# Fitting a nanobody to an acidic site on a DUF2507 protein

An acidic protein surface poses a chemical problem: its carboxylates are well solvated by water, and a binder that covers them must offer charges or hydrogen bonds in return while also fitting the nonpolar groups nearby. Here such a site lies on a DUF2507 domain-containing protein from Lactobacillaceae.

Target sequence: MQDNSEQLYFINSLYRDCILSEILGKDASDILYWAGKRVSRRYDLSDIDDLPEFFRIAQFGQLKLISNRRKTVVFELSGQNVTDRIESSITEFTIESGIIAECIARENKTNAEAVANIDSKRKVVEIVVQYD

Starting nanobody: EVQLVESGGGLVQPGGSLRLSCAASGFNVGHSTMYWVRQAPGKGLEWVSEISSLGGITKYPDSVKGRFTISRDNAKNTLYLQMNSLRPEDTAVYYCAKIRKSFLGPPKFYRGQGTLVTVSS

Here is the predicted structure of the unmutated complex.
């Protein structure tokens, strides 16, 4: 019971950072980005206010909106899972990026794309979304 | 804790105008899709406007399109409904509302106490 968070981290790392990574190979980042967009549609994530709870439940981490200027939205992704993945030299955060990009695209009825920037010092990920 | 407080209702003559306000707390109105709904006497809730979070895309049913305008002031965390060319059938209690999805249970519907609008000679 007291190690449930460690078990969840291991399960997520096993399926995502080992099994899925091996299956997808060199195309993993591109495919997972589009998979994130499909996840956003499946769970009908078309409101930014829905993203923090979804990210928490899905164990992606704590998602926080940092800035929202015309056509550019910046989020920060943090938490133990994010820290552990960064410390394990994982650079792939494209599922999360795809989820957020599609959410913003659907809400604004436009194209949107996202990139993830890892802050290795703070152990957080900056996700920058630009939309038309 | 999400809280919504409507104000600005009153008695107005047909053809008149009225502006409703909704003070929000516990969340940012600019990060959420917001709604105005109304309930006429003896009737169910009717959706009357919607504004999206970031882009501010607005939607209206045909019954109010061109007469009602939803807007917000993110600095004051306040939602507005401008109602013009009011008709007797617009008489209702007006609520601002928010729906928050729950991925482990049913969605949560938030609204305030409402503000009464009466359109009458």
């Amino acid at each position: 019971m007291q190690d449930n968070s460690e078990q969840l981290y291991f399960i997520n790392s096993l399926y995502r950072d080992c099994i899925l990574s091996e299956i997808l190979g060199k195309d993993a980042s591109d495919i997972l980005y589009w998979a994130g967009k499909r996840v956003s549609r499946r769970y009908d994530l078309s409101d930014i206010d829905d993203l923090p709870e979804f990210f928490r439940i899905a164990q992606f981490g704590q998602l926080k909106l940092i800035s929202n200027r015309r056509k550019t939205v910046v989020f920060e992704l943090s938490g133990q899972n994010v820290t552990d993945r960064i410390e394990s030299s994982i650079t792939e955060f494209t599922i999360e990026s795809g989820i957020i990009a599609e959410c913003i695209a659907r809400e604004n009825k436009t194209n949107a794309e996202a990139v993830a920037n890892i802050d290795s010092k703070r152990k957080v990920v900056e996700i920058v979304v630009q939309y038309d | 804790e999400v809280q919504l407080v409507e104000s600005g209702g009153g008695l107005v003559q047909p053809g008149g105008s009225l502006r409703l306000s909704c003070a929000a707390s516990g969340f940012n109105v600019g990060h959420s899709t917001m709604y105005w709904v109304r309930q006429a006497p003896g009737k169910g809730l009717e959706w009357v406007s919607e504004i999206s979070s970031l882009g501010g895309i607005t939607k209206y049913p045909d019954s109010v399109k061109g007469r009602f305008t939803i807007s917000r002031d993110n600095a004051k965390n306040t939602l507005y409904l401008q109602m013009n060319s009011l008709r007797p059938e617009d008489t209702a209690v007006y609520y601002c509302a928010k729906i928050r999805k729950s991925f482990l249970g049913p969605p949560k519907f938030y609204r305030g106490q409402g503000t009464l609008v009466t359109v009458s000679s």

Every effect on binding described here, like every structure, comes from computation rather than experiment. Each candidate is built from and compared with the incumbent, the best design so far. Numbering is sequential along each chain.

Initially, the binder's CDR1 lies against target Asp47 and Asp49, CDR2 reaches target Ile48 and Glu107, and CDR3 meets both aspartates and a nonpolar patch.

## K98S

This change is predicted to destabilize the complex severely. Binder Lys98 forms a salt bridge with target Asp49, which short, neutral serine cannot reproduce. The candidate has no reliable pose, suggesting that the charge pair helps position CDR3.

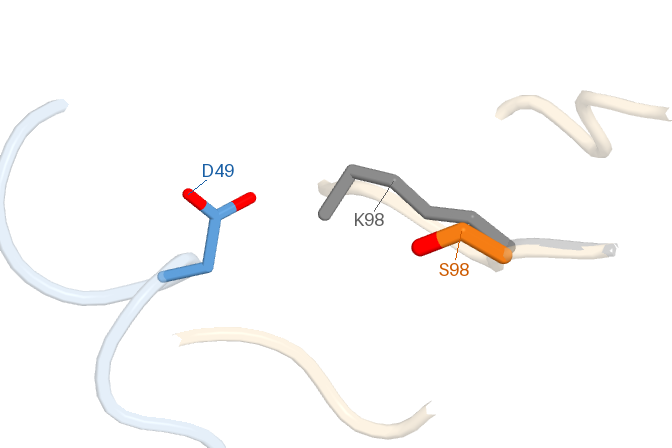
K98S overlaid on the earlier pose near target Asp49, with the old side chain gray, the new orange and target residues blue. Each close-up shows one of several predicted models, with close polar atoms joined by dashes; the text goes by what most predictions agree on, which may be fewer bonds.

## S52T, I57L, R100L and K101G

The candidate comes out far behind in the prediction and cannot be placed with confidence. In the incumbent, Arg100 pairs with target Asp49 and Lys101 with target Asp44. Removing both charges is a plausible cause, although no change is isolated.

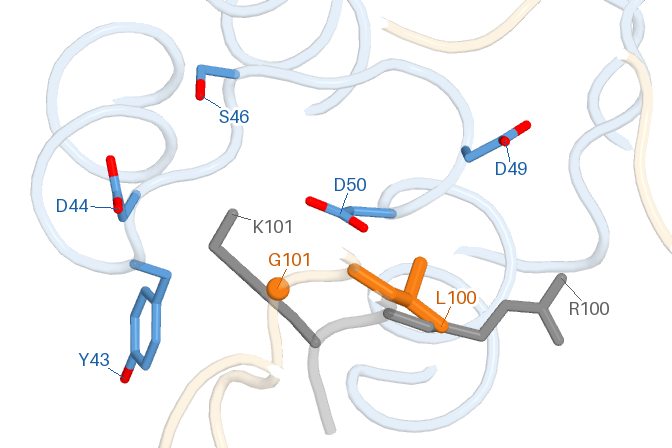
K101G and R100L beside target Asp44, Asp49 and Asp50.

## R100Q and F103N

The modelled interaction gets much weaker, leaving the pose uncertain. Glutamine lacks the charge that binder Arg100 offers target Asp49. Asparagine replaces a ring resting against target Tyr43, Leu45, Glu53, Phe54 and Ile57, a largely nonpolar surface. Either loss could be responsible.

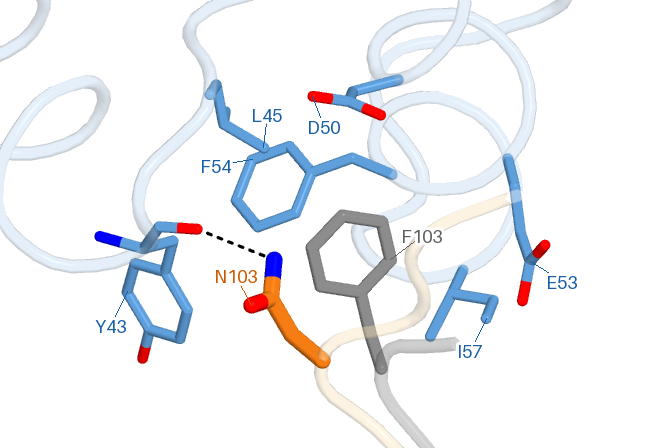
F103N among target Tyr43, Leu45, Phe54 and Ile57.

## S32N

Asparagine puts the candidate far behind in the prediction. Binder Ser32 sits against target Asp49, and a larger side chain may not fit there, but no dependable pose is available to confirm crowding.

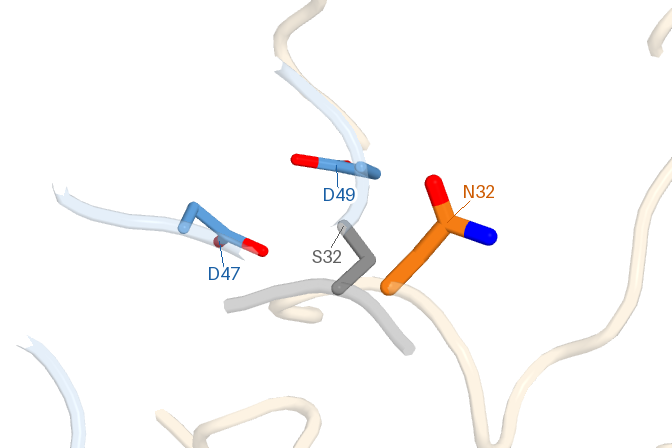
S32N near target Asp47 and Asp49.

## T33V

The modelled interaction gets stronger, and this candidate becomes the incumbent. Binder Val33 keeps the backbone hydrogen bond to target Asp47 and, with a methyl replacing the hydroxyl, also packs against it.

Nearby, binder Ser52 gains a hydrogen bond to target Glu107 and binder Ser53 one to the backbone of target Ile48, while binder Gly55 loses its bond to target Asn108. The benefit may combine closer packing with this resettling of CDR2.

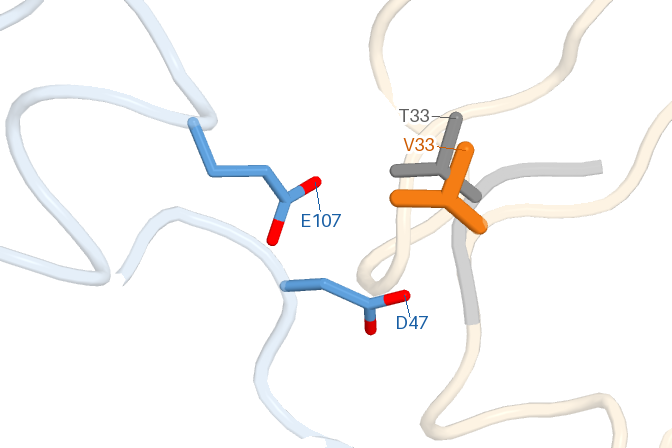
T33V with target Asp47 and Glu107.

## S53I and K98Q

Together these changes are predicted to destabilize the complex greatly, and no trustworthy pose emerges. Isoleucine removes the hydroxyl through which binder Ser53 bonds to target Asp47 and Ile48, while glutamine removes a charge facing target Asp49. Both losses may contribute.

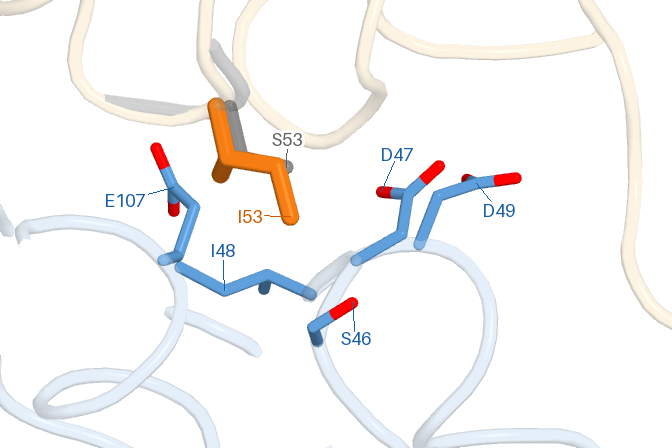
S53I overlaid on the earlier pose near target Asp47, Ile48 and Glu107.

## S52T

The prediction is essentially level, so the incumbent stays. Binder Thr52 still touches target Glu107 but lacks serine's hydrogen bond to it, and binder Ser53 loses its bond to target Ile48. These bonds apparently bring little net benefit.

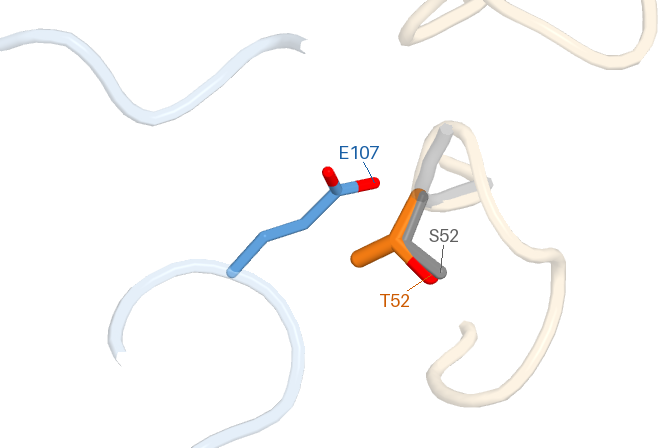
S52T beside target Glu107.

## S32R

With arginine, the modelled interaction becomes far weaker. The incumbent's Ser32 only grazes target Asp47 and Asp49. A positive charge might seem suited to those neighbours, yet the candidate finds no convincing pose. As with asparagine, size is a likely obstacle.

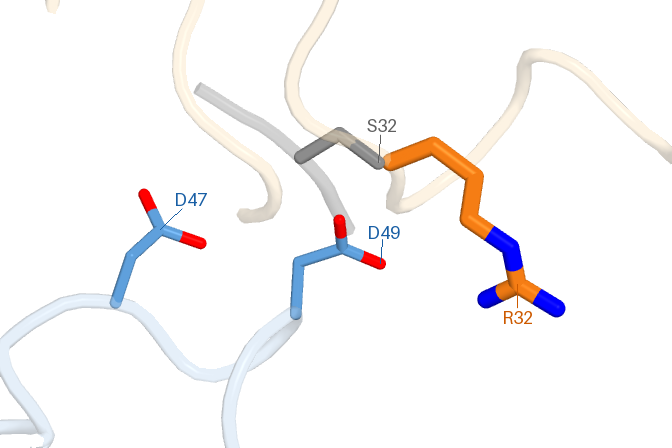
S32R near target Asp47 and Asp49.

## G55N and K101R

This pair comes out ahead in the prediction and is carried forward. Binder Gly55 scarcely meets the target, whereas Asn55 lies against target Asn108 and Tyr131 and bonds to the former through its backbone. Binder Arg101 gives up lysine's salt bridge to target Asp44 but adds a hydrogen bond to the backbone of target Tyr43.

Binder His31, Ser52 and Ser53 lose hydrogen bonds. The gains seem to outweigh the losses, but neither change can be credited alone.

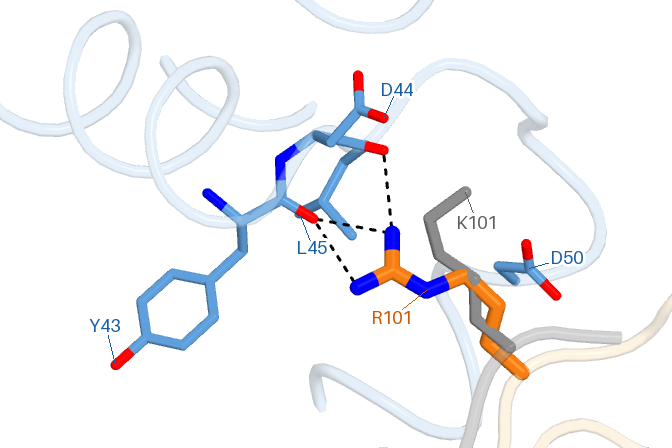
K101R with target Tyr43, Asp44, Leu45 and Asp50.

## L54I and R100K

The modelled interaction weakens, and the pair is dropped. Binder Lys100 preserves the salt bridge to target Asp49. Binder Ile54 trades contact with target Ile104 for packing and a backbone hydrogen bond at target Asn108, to which binder Ser52 also bonds. Lost nonpolar contact or lysine's shorter reach could explain the setback.

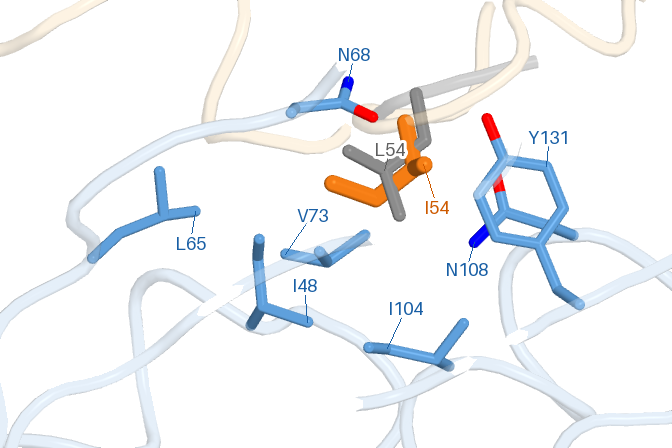
L54I among target Ile48, Val73, Ile104 and Asn108.

## S52T in a different background

Again the predicted interaction is about unchanged, and the change is not kept. Serine and threonine both rest against target Glu107, so the extra methyl finds no new partner.

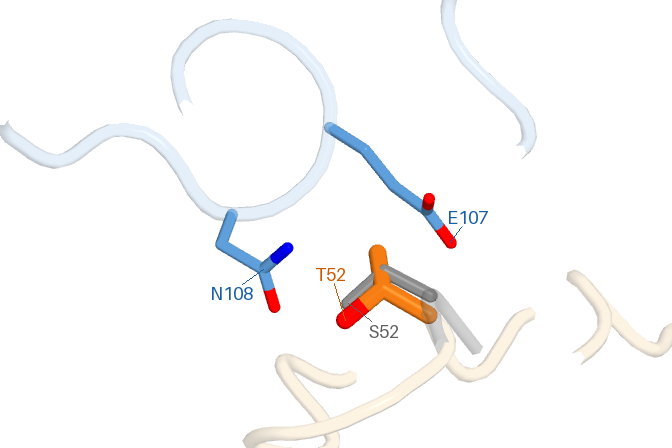
S52T near target Glu107 and Asn108.

## S52T, L54I, I57L and R101K

This combination is predicted to stabilize the complex and becomes the incumbent. Binder Thr52 adds a hydrogen bond to target Asn108. Binder Ile54 now retains target Ile104 while bonding through its backbone to target Asn68 and Asn108. Binder Leu57 keeps contact with target Lys109 but leaves Asn108, and binder Lys101 restores the salt bridge to target Asp44.

Elsewhere, binder His31 regains its backbone bond with target Asp49, and binder Asn55 exchanges contact with target Tyr131 for a bond to the backbone of target Asn108. Changes from earlier level or losing candidates appear here, suggesting that their value depends on their neighbours.

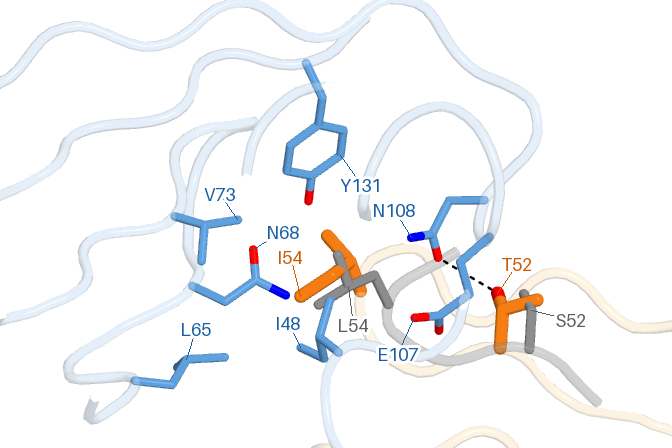
L54I and S52T with target Ile48, Asn68, Glu107 and Asn108.

## S32H and K101R

The candidate falls far behind in the prediction, with no well-defined pose. Histidine adds bulk where binder Ser32 meets target Asp49, and arginine replaces the lysine paired with target Asp44. Since binder Arg101 appears in an earlier incumbent, histidine is the likelier cause.

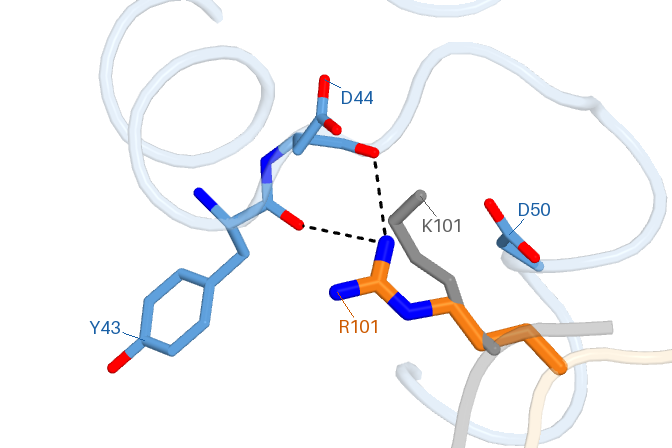
K101R beside target Tyr43, Asp44 and Asp50.

## V33T

Restoring threonine makes the modelled interaction weaker. Binder Thr33 forms hydrogen bonds to target Glu107 but loses valine's packing and its backbone bond to target Asp47. Valine stays, its nonpolar fit apparently worth more than the hydroxyl.

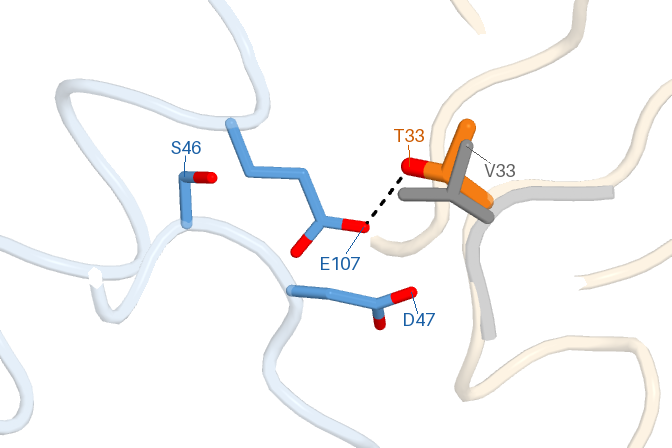
V33T with target Ser46, Asp47 and Glu107.

## T52S and I54A

A large destabilization of the complex is predicted. Binder Ala54 touches only target Glu107, abandoning the pocket around target Ile48, Val73 and Ile104. Binder Ser52 makes no steady contact, and binder Val33 loses its hold too. Alanine is probably too small to seat the loop, though it is not tested alone.

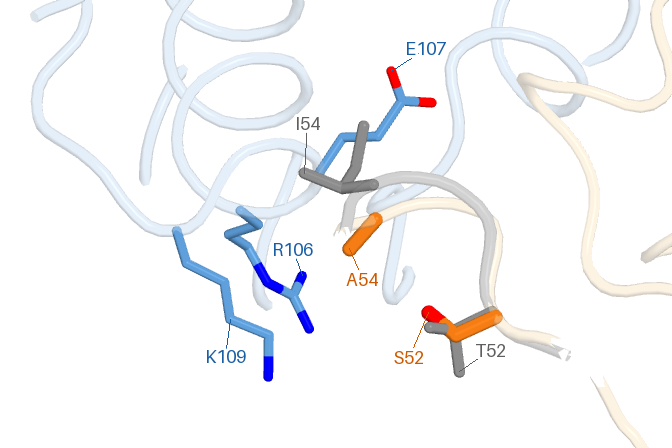
I54A and T52S near target Arg106, Glu107 and Lys109, with the old binder overlaid on the new pose.

## V33T, N55G, L57I and K101R

These reversions finish far behind in the prediction. Binder Thr33 loses valine's packing, and binder Gly55 gives up target Asn108 for a backbone bond to target Tyr131. Binder Ile57 shifts from target Lys109 to Asn108, while binder Arg101 keeps the salt bridge to target Asp44. V33T is unfavorable alone, and the other changes probably deepen the loss.

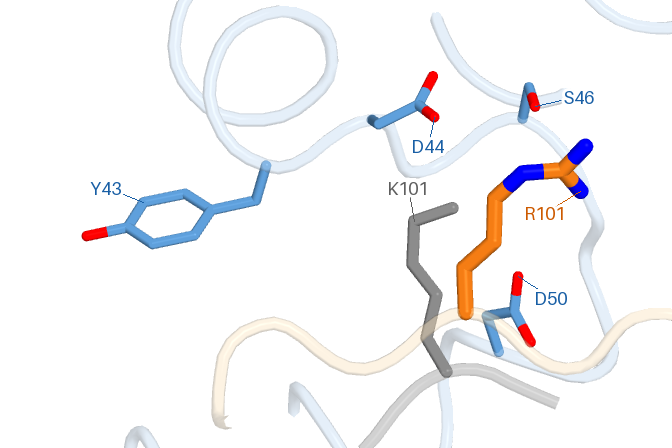
K101R near target Tyr43, Asp44, Ser46 and Asp50.

## F27W and S53G

The modelled interaction gets much weaker. Either aromatic residue at binder position 27 merely brushes target Asp49. Binder Gly53 loses serine's contact with target Ile48 and its side-chain bond to target Glu107, while binder Thr52 and Ile54 lose their bonds to target Asn108. This points toward S53G, without excluding an effect of tryptophan.

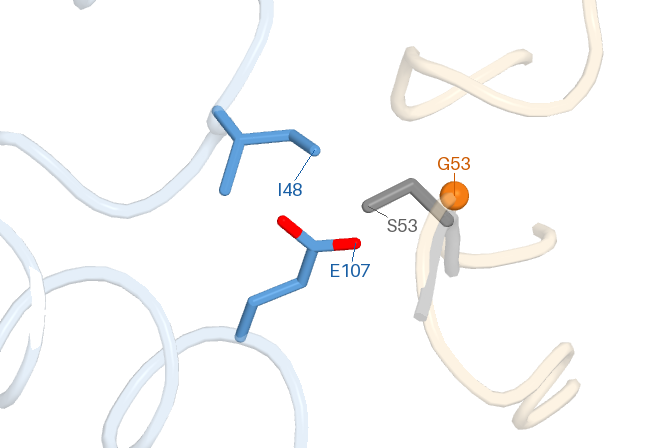
S53G with target Ile48 and Glu107.

## What the target asks of a binder

The best design is the incumbent formed by S52T, L54I, I57L and R101K. It differs from the start by T33V, S52T, L54I, G55N and I57L, and comes out far ahead of it in the prediction, with a confidently modelled interface.

Final sequence: EVQLVESGGGLVQPGGSLRLSCAASGFNVGHSVMYWVRQAPGKGLEWVSEITSINGLTKYPDSVKGRFTISRDNAKNTLYLQMNSLRPEDTAVYYCAKIRKSFLGPPKFYRGQGTLVTVSS

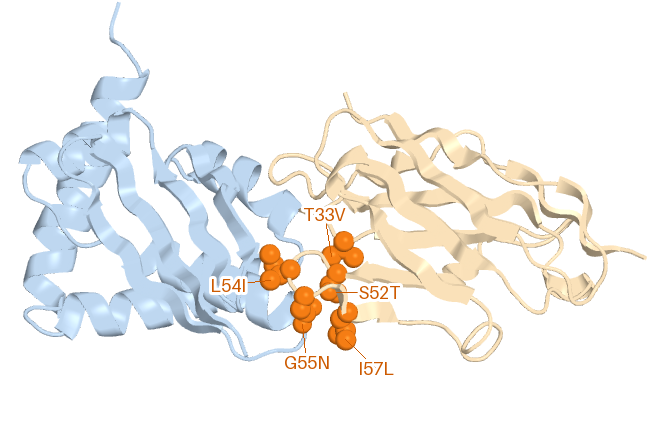
The final complex, with the target pale blue, the binder pale orange and side chains that differ from the start as orange spheres.

In CDR3, the predictions favor positive charges facing aspartates: binder Lys98 and Arg100 at target Asp49, and binder Lys101 at target Asp44. Beside them, the aromatic binder Phe103 covers target Leu45, Phe54 and Ile57.

In CDR2, they favor a branched nonpolar residue at position 54, a small hydroxyl at 53 facing target Glu107, and, in combination, Thr52 and Asn55 bonding to target Asn108. In CDR1, they favor valine at 33 and small serine at 32.

The changes to avoid are added bulk at binder position 32, even with complementary charge, and loss of the charge at 98. Combined changes also argue against neutralizing positions 100 and 101, replacing serine at 53, or shrinking the nonpolar side chains at 54 and 103.